# Trial by Trial: A Small Binder on the Strands of CcmA

The target is CcmA, an integral membrane protein involved in cell shape determination, from Paracoccaceae; the chain used here may be just one of its domains. The binder is a 63-residue minibinder.

Target sequence: MAGTVIESDLTVDGNISSPEGAISVKGKVTGDITAKAVDVAGGGQVNGAVNADTVSIQGSQSGSVSCGELSLGATSKVNSQVTAKTMTSEKGAKLVGEVKITGG

Starting binder: RPASSGRARQLSRRRDADGNVVLEFLQYDDDRPHRLTITYNPDTGVEAVVDGDALRLRAAPAQ

Co-folded model of the target and the binder:
């Protein structure tokens, strides 16, 4: 699976599309991300809509998340509307917003 | 941009109707091509570096 990394020094004001690939966010994205897999690293921040088959969040995300599998790490801070087939979270994860788990 | 030795290459760089920069890359996974498109505010410069199988995007001077 092809991978793209948004390095910690980069702020993207815009959109990222990699329907067959993976996006790892160490920096900041304001806008929408579409990918097969999205990983928001511990220092990373995404403000916008995230659409992917799998989403893993250790950092911050706000806006909306739509995915199959959502994984929230212990340091995650999520303020979003979430639609996912399944969701797991580690102790310490913070989630504020409407959540719909479809059971997939 | 200079040619990359990794398994990715830039296909295009253009502006959209709102003035944003649109970059397109072609990445390969087991010889299957996959497209990456990034649209971003031109006040931010973006440098793309191919690092093995990864495409790394980092800050650069704006254009």
């Amino acid at each position: 699976m092809a991978g793209t990394v948004i390095e910690s020094d980069l702020t993207v004001d815009g959109n990222i599309s990699s329907p067959e690939g993976a996006i790892s966010v160490k920096g900041k994205v304001t806008g929408d991300i579409t990918a097969k897999a999205v990983d928001v690293a511990g220092g990373g921040q995404v403000n916008g809509a995230v659409n992917a088959d799998t989403v893993s969040i250790q950092g911050s995300q706000s806006g909306s998340v739509s995915c199959g599998e959502l994984s929230l790490g212990a340091t995650s801070k999520v303020n979003s509307q979430v639609t996912a087939k399944t969701m797991t979270s580690e102790k310490g994860a913070k989630l504020v917003g409407e959540v719909k788990i479809t059971g997939g | 941009r200079p040619a990359s030795s990794g398994r990715a290459r830039q296909l295009s760089r253009r502006r959209d109707a709102d003035g944003n920069v649109v970059l397109e890359f072609l990445q390969y996974d087991d010889d299957r091509p996959h497209r990456l498109t990034i649209t971003y505010n031109p006040d931010t410069g973006v440098e793309a570096v191919v690092d093995g199988d990864a495409l790394r995007l980092r800050a650069a001077p704006a254009q």

The structures and the verdicts on binding are all computer predictions, and no experiment stands behind them.

The site is mostly target strand, running from G3 to S18, with loop residues such as M1, A2, D9 and E20 around it. It mixes greasy side chains (V5, I6, L10, V12, I16) with acids (E7, D9, D13, E20) and one nearby base, K26. The binder lays strands 3 and 5 along target strands, pairing backbone to backbone, while strands 2 and 4 and the loops fill in around them. Every mutation below is in the binder, and each trial is compared with the best design so far.

## Strands 2, 3 and 5 and the loops, from M1 to S18

Problem (trial 1): L36→I + A54→F. On strand 3, L36 rests against target T4; on strand 5, A54 only grazes G3. Is the double variant going to bind the target worse?

Solution: Yes, much worse, by prediction. The model finds no placement it trusts, so there are no new contacts to read. One possible reason is that phenylalanine is too bulky for a spot that held alanine, but the pair can't be separated here.

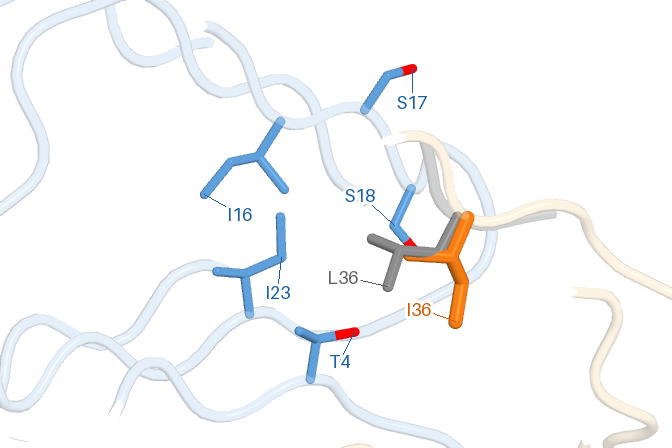
L36→I near target T4, I16, S17, S18 and I23, with the old side chain gray, the new one orange and the target's residues blue. Here and below, any dashes link polar atoms that lie close in one sampled model; the discussion ignores those that don't recur across predictions.

Problem (trial 2): D29→V + T44→L. The side chain of D29, on strand 2, hydrogen-bonds to the backbone of target M1. T44, in a loop, lightly meets L10 and T11. Does this pair undermine what the best design so far already does well?

Solution: Yes, it is predicted to undermine it badly, and the binder's position becomes uncertain. Valine can't form the side-chain hydrogen bond that aspartate gave M1, which may be part of the cost.

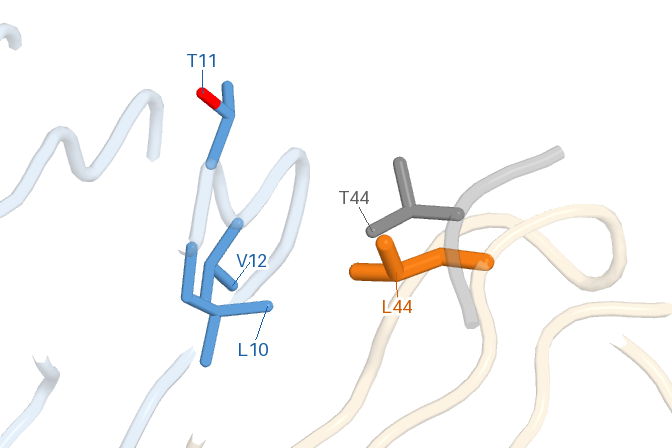
T44→L near target L10, T11 and V12.

Problem (trial 3): Q27→M + D53→N. Q27, on strand 2, touches target A2 and hydrogen-bonds to T4 and to the backbone of G3. D53 sits in a loop at the fringe of G3. Would the change hurt how this binder sticks to the target?

Solution: Yes, it's predicted to hurt a great deal, again without a dependable pose. Methionine has no amide to replace glutamine's hydrogen bonds, a likely though unproven cause.

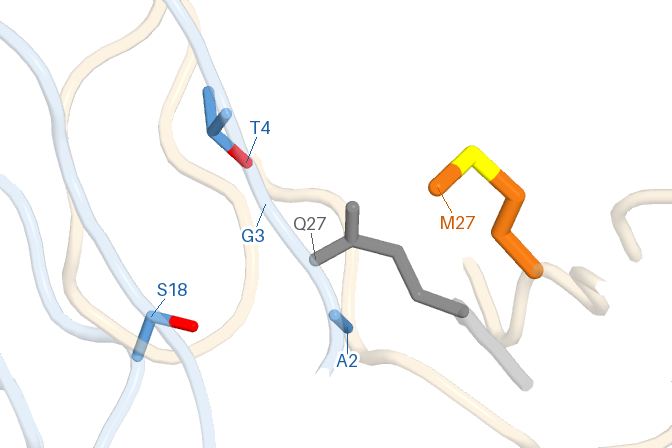
Q27→M near target A2, G3, T4 and S18, with the variant laid onto the earlier design's pose.

Problem (trial 4): N41→D + L55→V. N41, in a loop, pairs with target D13 through its backbone and adds another hydrogen bond to the same residue. L55, on strand 5, pairs its backbone with G3 and V5. Is this a favourable change for binding?

Solution: No, clearly unfavourable in the prediction, with no reliable arrangement to inspect. Aspartate at 41 would set one acid beside another, D13, so repulsion is a reasonable suspect.

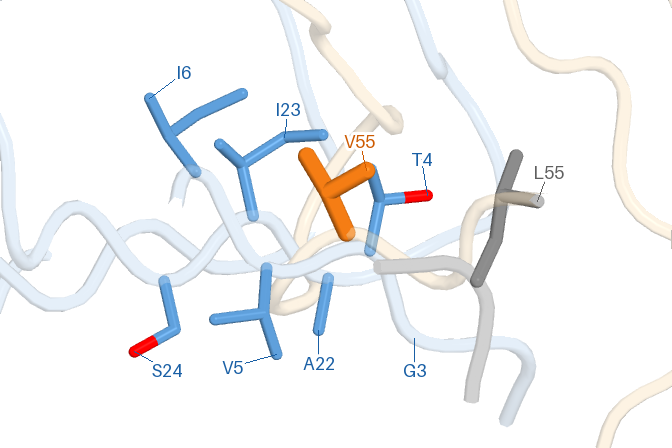
L55→V near target G3, T4, V5, I6, A22, I23 and S24, with the variant laid onto the earlier design's pose.

## Strands 3, 4 and 5 along T4 to S18

Problem (trial 5): A54→V + R58→H. A54 still only grazes target G3, and R58, on the same strand, lies against E7. Would these mutations make the binder better?

Solution: Probably, yes: the pair is predicted to bind better and is carried forward. V54 now rests on V5, and H58 reaches both E7 and D9, although R56 lets go of V5. Valine's larger greasy surface may help beside V5, but the trial doesn't say which mutation matters more.

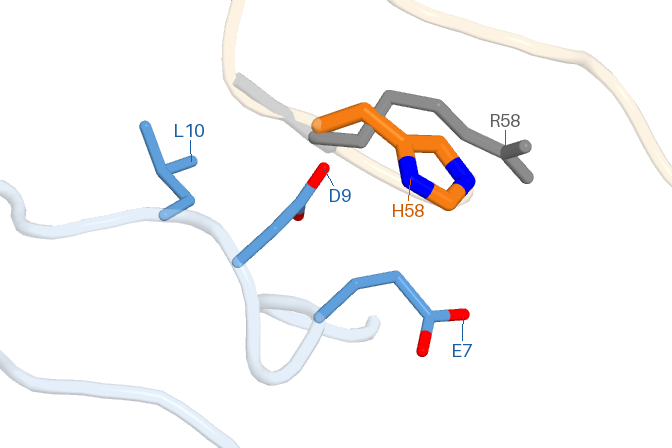
R58→H near target E7, D9 and L10.

Problem (trial 6): L36→I + L55→A. L36 still covers target T4. L55 now touches T4 too, besides pairing its backbone with G3 and V5. Is the new variant going to bind worse?

Solution: Yes, much worse, the model expects, and it can't place the binder convincingly. Alanine offers far less greasy surface than leucine, which may weaken the hold around T4.

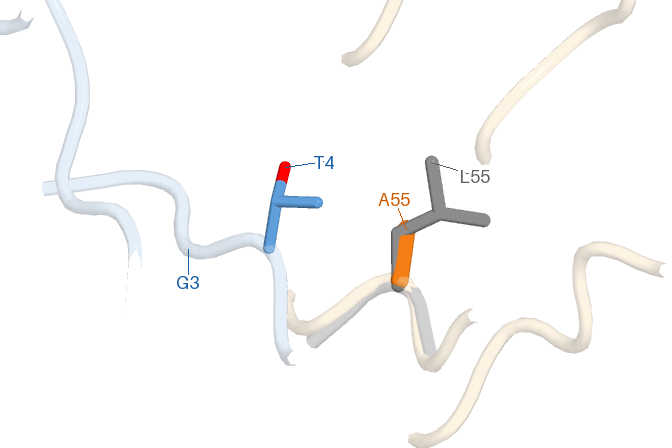
L55→A near target G3 and T4.

Problem (trial 7): L36→K + T39→Q. L36 sits on target T4, while T39, also on strand 3, pairs its backbone with N15. Do these changes undermine the best design so far?

Solution: Yes, severely, according to the prediction. Yet K36 hydrogen-bonds to T4 and to the backbone of G3 and touches S18, and Q39 keeps the pairing and adds a hydrogen bond to N15. Only Q27's bond to T4 is lost. These contacts don't explain so large a drop; a charge placed among uncharged neighbours is one possible cost.

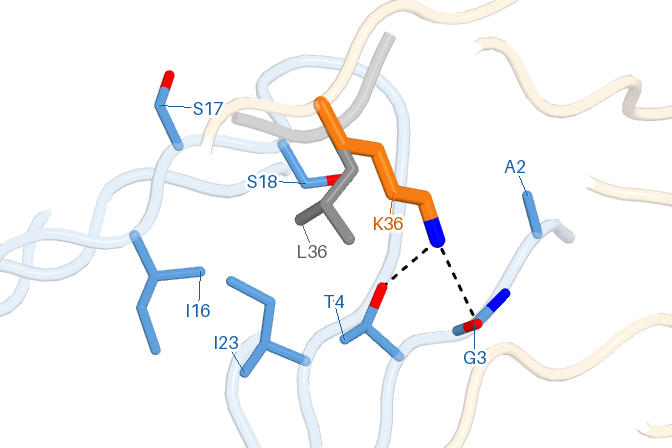
L36→K near target A2, G3, T4, I16, S17, S18 and I23.

Problem (trial 8): V46→I + L57→N. V46, on strand 4, meets target L10. L57, on strand 5, covers T4 and I6 and pairs its backbone with V5 and E7. Would this hurt how the binder sticks?

Solution: Yes, it's predicted to hurt badly, and the pose can't be relied on. Asparagine is polar where leucine met greasy I6, a plausible source of trouble.

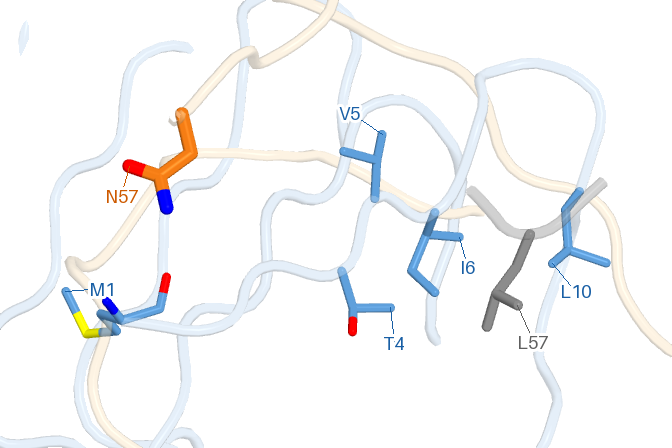
L57→N near target M1, T4, V5, I6 and L10, with the variant laid onto the earlier design's pose.

Problem (trial 9): L55→V + R56→Q. L55 has the role described in trial 6. R56 forms a salt bridge with target E7, though it also lies close to the like-charged K26. Is this swap favourable for binding?

Solution: No, strongly unfavourable as modelled, with the interface left unresolved. Glutamine carries no charge and so can't keep the salt bridge, which may contribute.

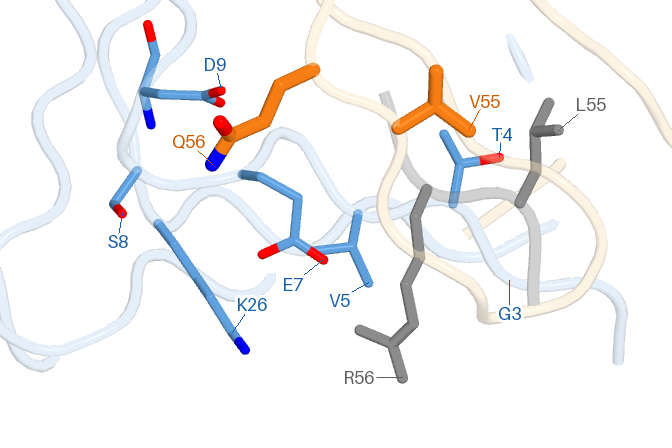
L55→V + R56→Q near target G3, T4, V5, E7, S8, D9 and K26, with the variant laid onto the earlier design's pose.

Problem (trial 10): L57→K + A59→L. L57 covers target T4 and I6, with its backbone paired to V5 and E7. A59, further along strand 5, gives D9 a backbone hydrogen bond and touches D9 and L10. Would the pair make the binder better?

Solution: Probably not; it looks much worse, and the model commits to no clear pose. A charged lysine suits greasy I6 poorly, which could account for some of the loss.

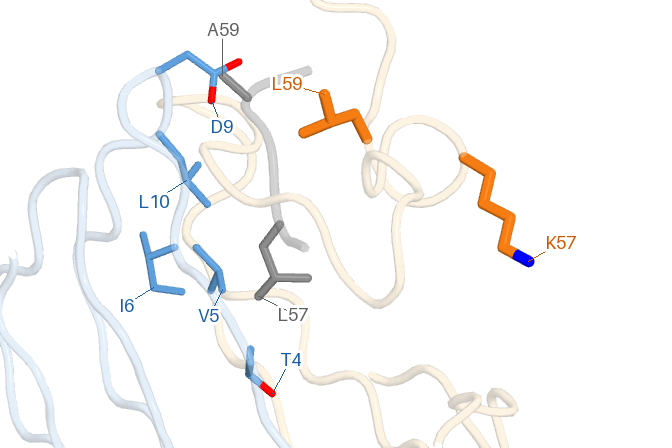
L57→K + A59→L near target T4, V5, I6, D9 and L10, with the variant laid onto the earlier design's pose.

## Around L10, I16 and E20

Problem (trial 11): V46→I + D53→N. V46 touches target L10, and D53 skims G3. Is this variant going to bind worse?

Solution: No, better, by prediction, and both mutations join the best design so far. I46 still meets L10, and N53 now pairs its backbone with G3. That added pairing may help, though isoleucine's extra greasy bulk could matter as well.

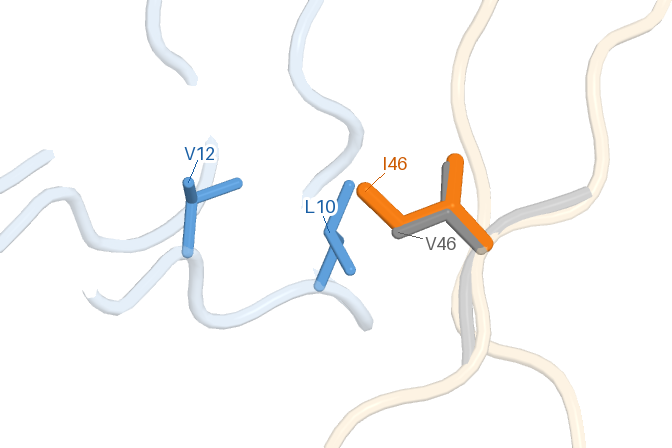
V46→I near target L10 and V12.

Problem (trial 12): L36→A + I46→Q. L36 holds its place on target T4, and I46 rests on L10. Does the change undermine what already works?

Solution: Yes, heavily, in the model's estimate, with no trustworthy contacts left to compare. Both mutations give up greasy surface, a likely reason for the loss.

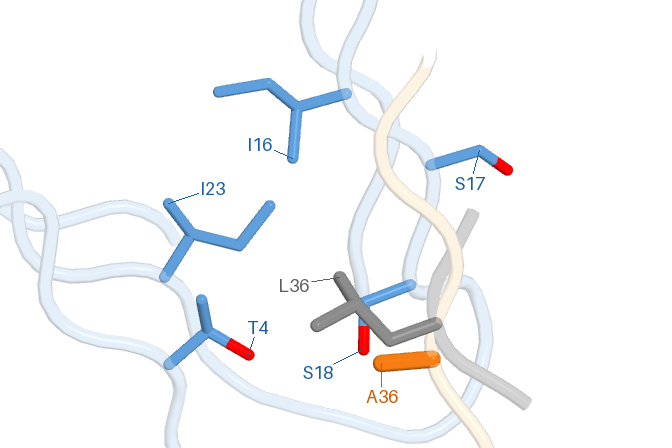
L36→A near target T4, I16, S17, S18 and I23.

Problem (trial 13): H34→S + I38→L. Both are on strand 3: H34 lies against target E20, and I38 against I16. Would this hurt how the binder sticks?

Solution: No, it should help, the prediction says, so both are kept. S34 merely brushes A2, S18, E20 and G21, while L38 stays on I16. The contacts of these two residues don't explain the gain.

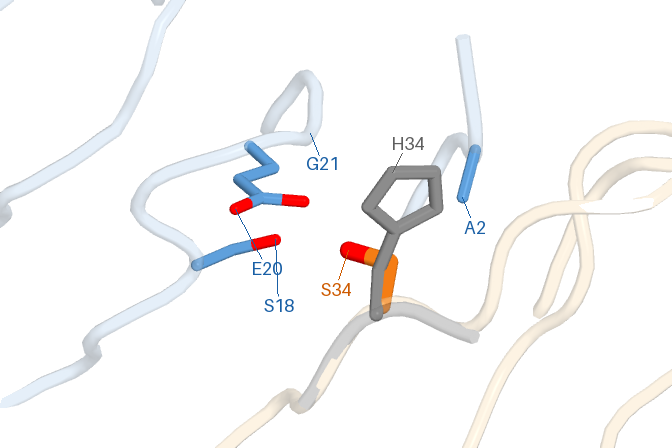
H34→S near target A2, S18, E20 and G21.

## Strand 5 beside D9, and the N-terminal stretch

Problem (trial 14): T44→S + H58→R. T44 lightly meets target L10, T11 and D13. H58 touches E7 and D9 and hydrogen-bonds to D9. Is this a favourable change?

Solution: No, it's predicted to be much worse. S44 gains a hydrogen bond to the backbone of T11, but R58 keeps only E7. Losing D9 is the likelier cost.

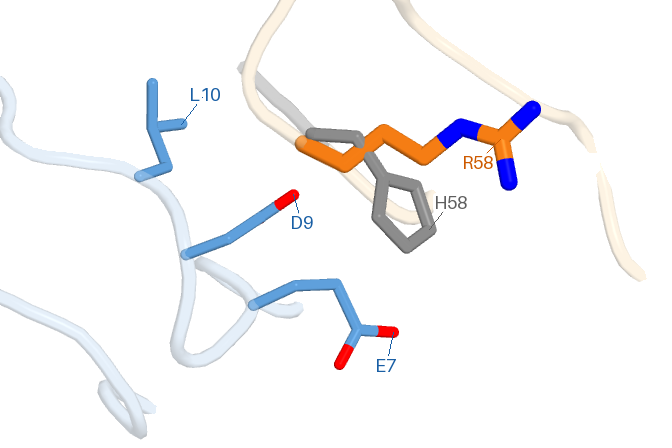
H58→R near target E7, D9 and L10.

Problem (trial 15): Q10→L + H58→R. Q10, on strand 1, has no steady contact with the target; H58 serves E7 and D9 as before. Would this make the binder better?

Solution: Probably not; it looks worse. L10 of the binder still has no steady target contact, and R58 again loses D9. Suspicion therefore falls on position 58, though an indirect effect of Q10→L isn't excluded.

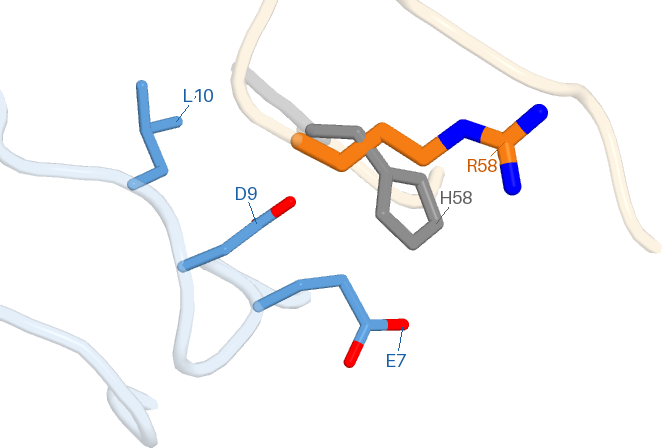
H58→R near target E7, D9 and L10, in the variant that also carries Q10→L.

Problem (trial 16): Q27→M + H58→R. Q27 touches target A2 and hydrogen-bonds to T4 and to G3's backbone; H58 holds E7 and D9. Is the variant going to bind worse?

Solution: Yes, much worse, as predicted. M27 touches A2 and G3 without the hydrogen bonds, R58 keeps only E7, and A59 loses its backbone bond to D9 and its contact with L10. Methionine's inability to replace those polar bonds probably adds to the damage.

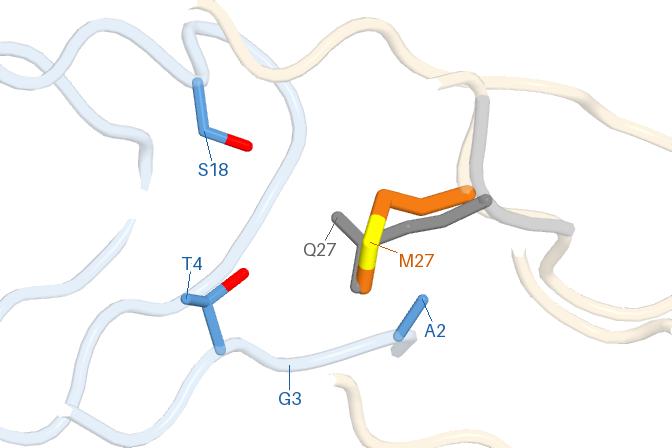
Q27→M near target A2, G3, T4 and S18, in the variant that also carries H58→R.

Problem (trial 17): S4→R + G6→S. Neither residue, near the binder's N-terminus, has a steady contact with the target. Do the mutations undermine the best design so far?

Solution: No, the variant is predicted to keep pace, so the best design stays as it was. R4 and S6 make no steady contact either, which fits the flat result, even though H58 loosens its touch on D9.

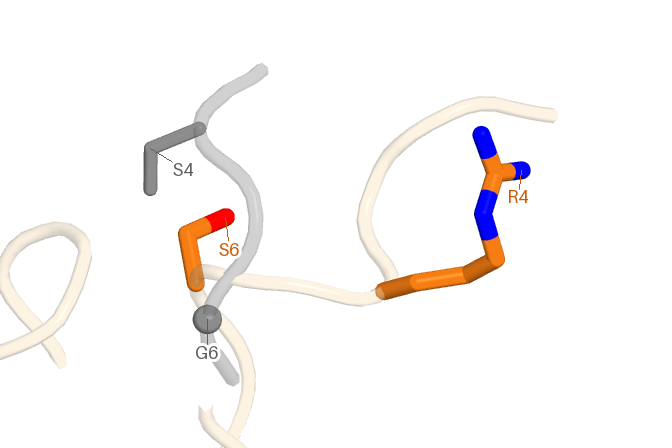
S4→R + G6→S, with the old binder laid onto the new pose and no target residue close enough to be drawn.

## The final interface and what it asks for

The best design overall is the one from trial 13, carrying H34→S, I38→L, V46→I, D53→N, A54→V and R58→H. It is predicted to bind far better than the start.

Final binder: RPASSGRARQLSRRRDADGNVVLEFLQYDDDRPSRLTLTYNPDTGIEAVVDGNVLRLHAAPAQ

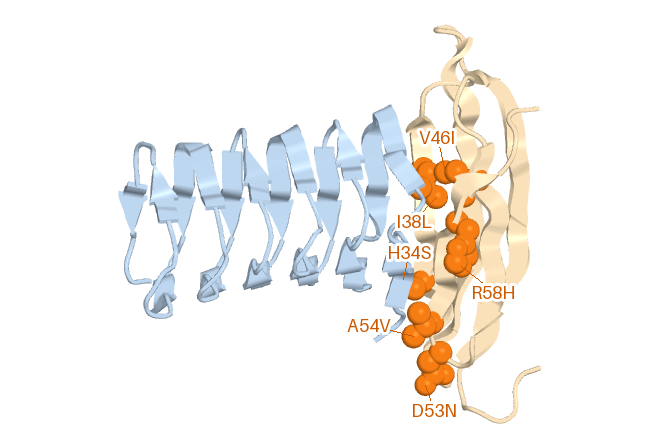
The whole final complex, with the target pale blue, the binder pale orange and the side chains that differ from the start as orange spheres.

The predictions favor a binder that keeps its strand pairing and matches each side chain to its neighbour. Strand 3 pairs with N15 and S17, and strand 5 with G3, V5 and E7.

Greasy residues belong at 36, 55 and 57, around T4 and I6. Every replacement tried there came with a large predicted loss, always alongside a second mutation, so leucine is the safe choice rather than a proven need. Position 46, facing L10, accepts valine or isoleucine; glutamine appeared only in a losing pair. Valine at 54 sits well against V5, while phenylalanine there is suspect.

Polar positions need their particular partners. Glutamine at 27 is worth keeping for G3 and T4: methionine lost both times, and D53→N, its companion in trial 3, was later part of a gain. Histidine at 58 is favored over arginine, which lost D9 in every return. Asparagine at 41 suits D13, and arginine at 56 suits E7, though neither was tested alone. In the final model R32 also forms a salt bridge with E20.

What to avoid, then, is charge or polarity against the greasy patch, an acid beside D13, and trading away hydrogen bonds for grease at the edge. Changes far from the target, like those at 4 and 6, promise little.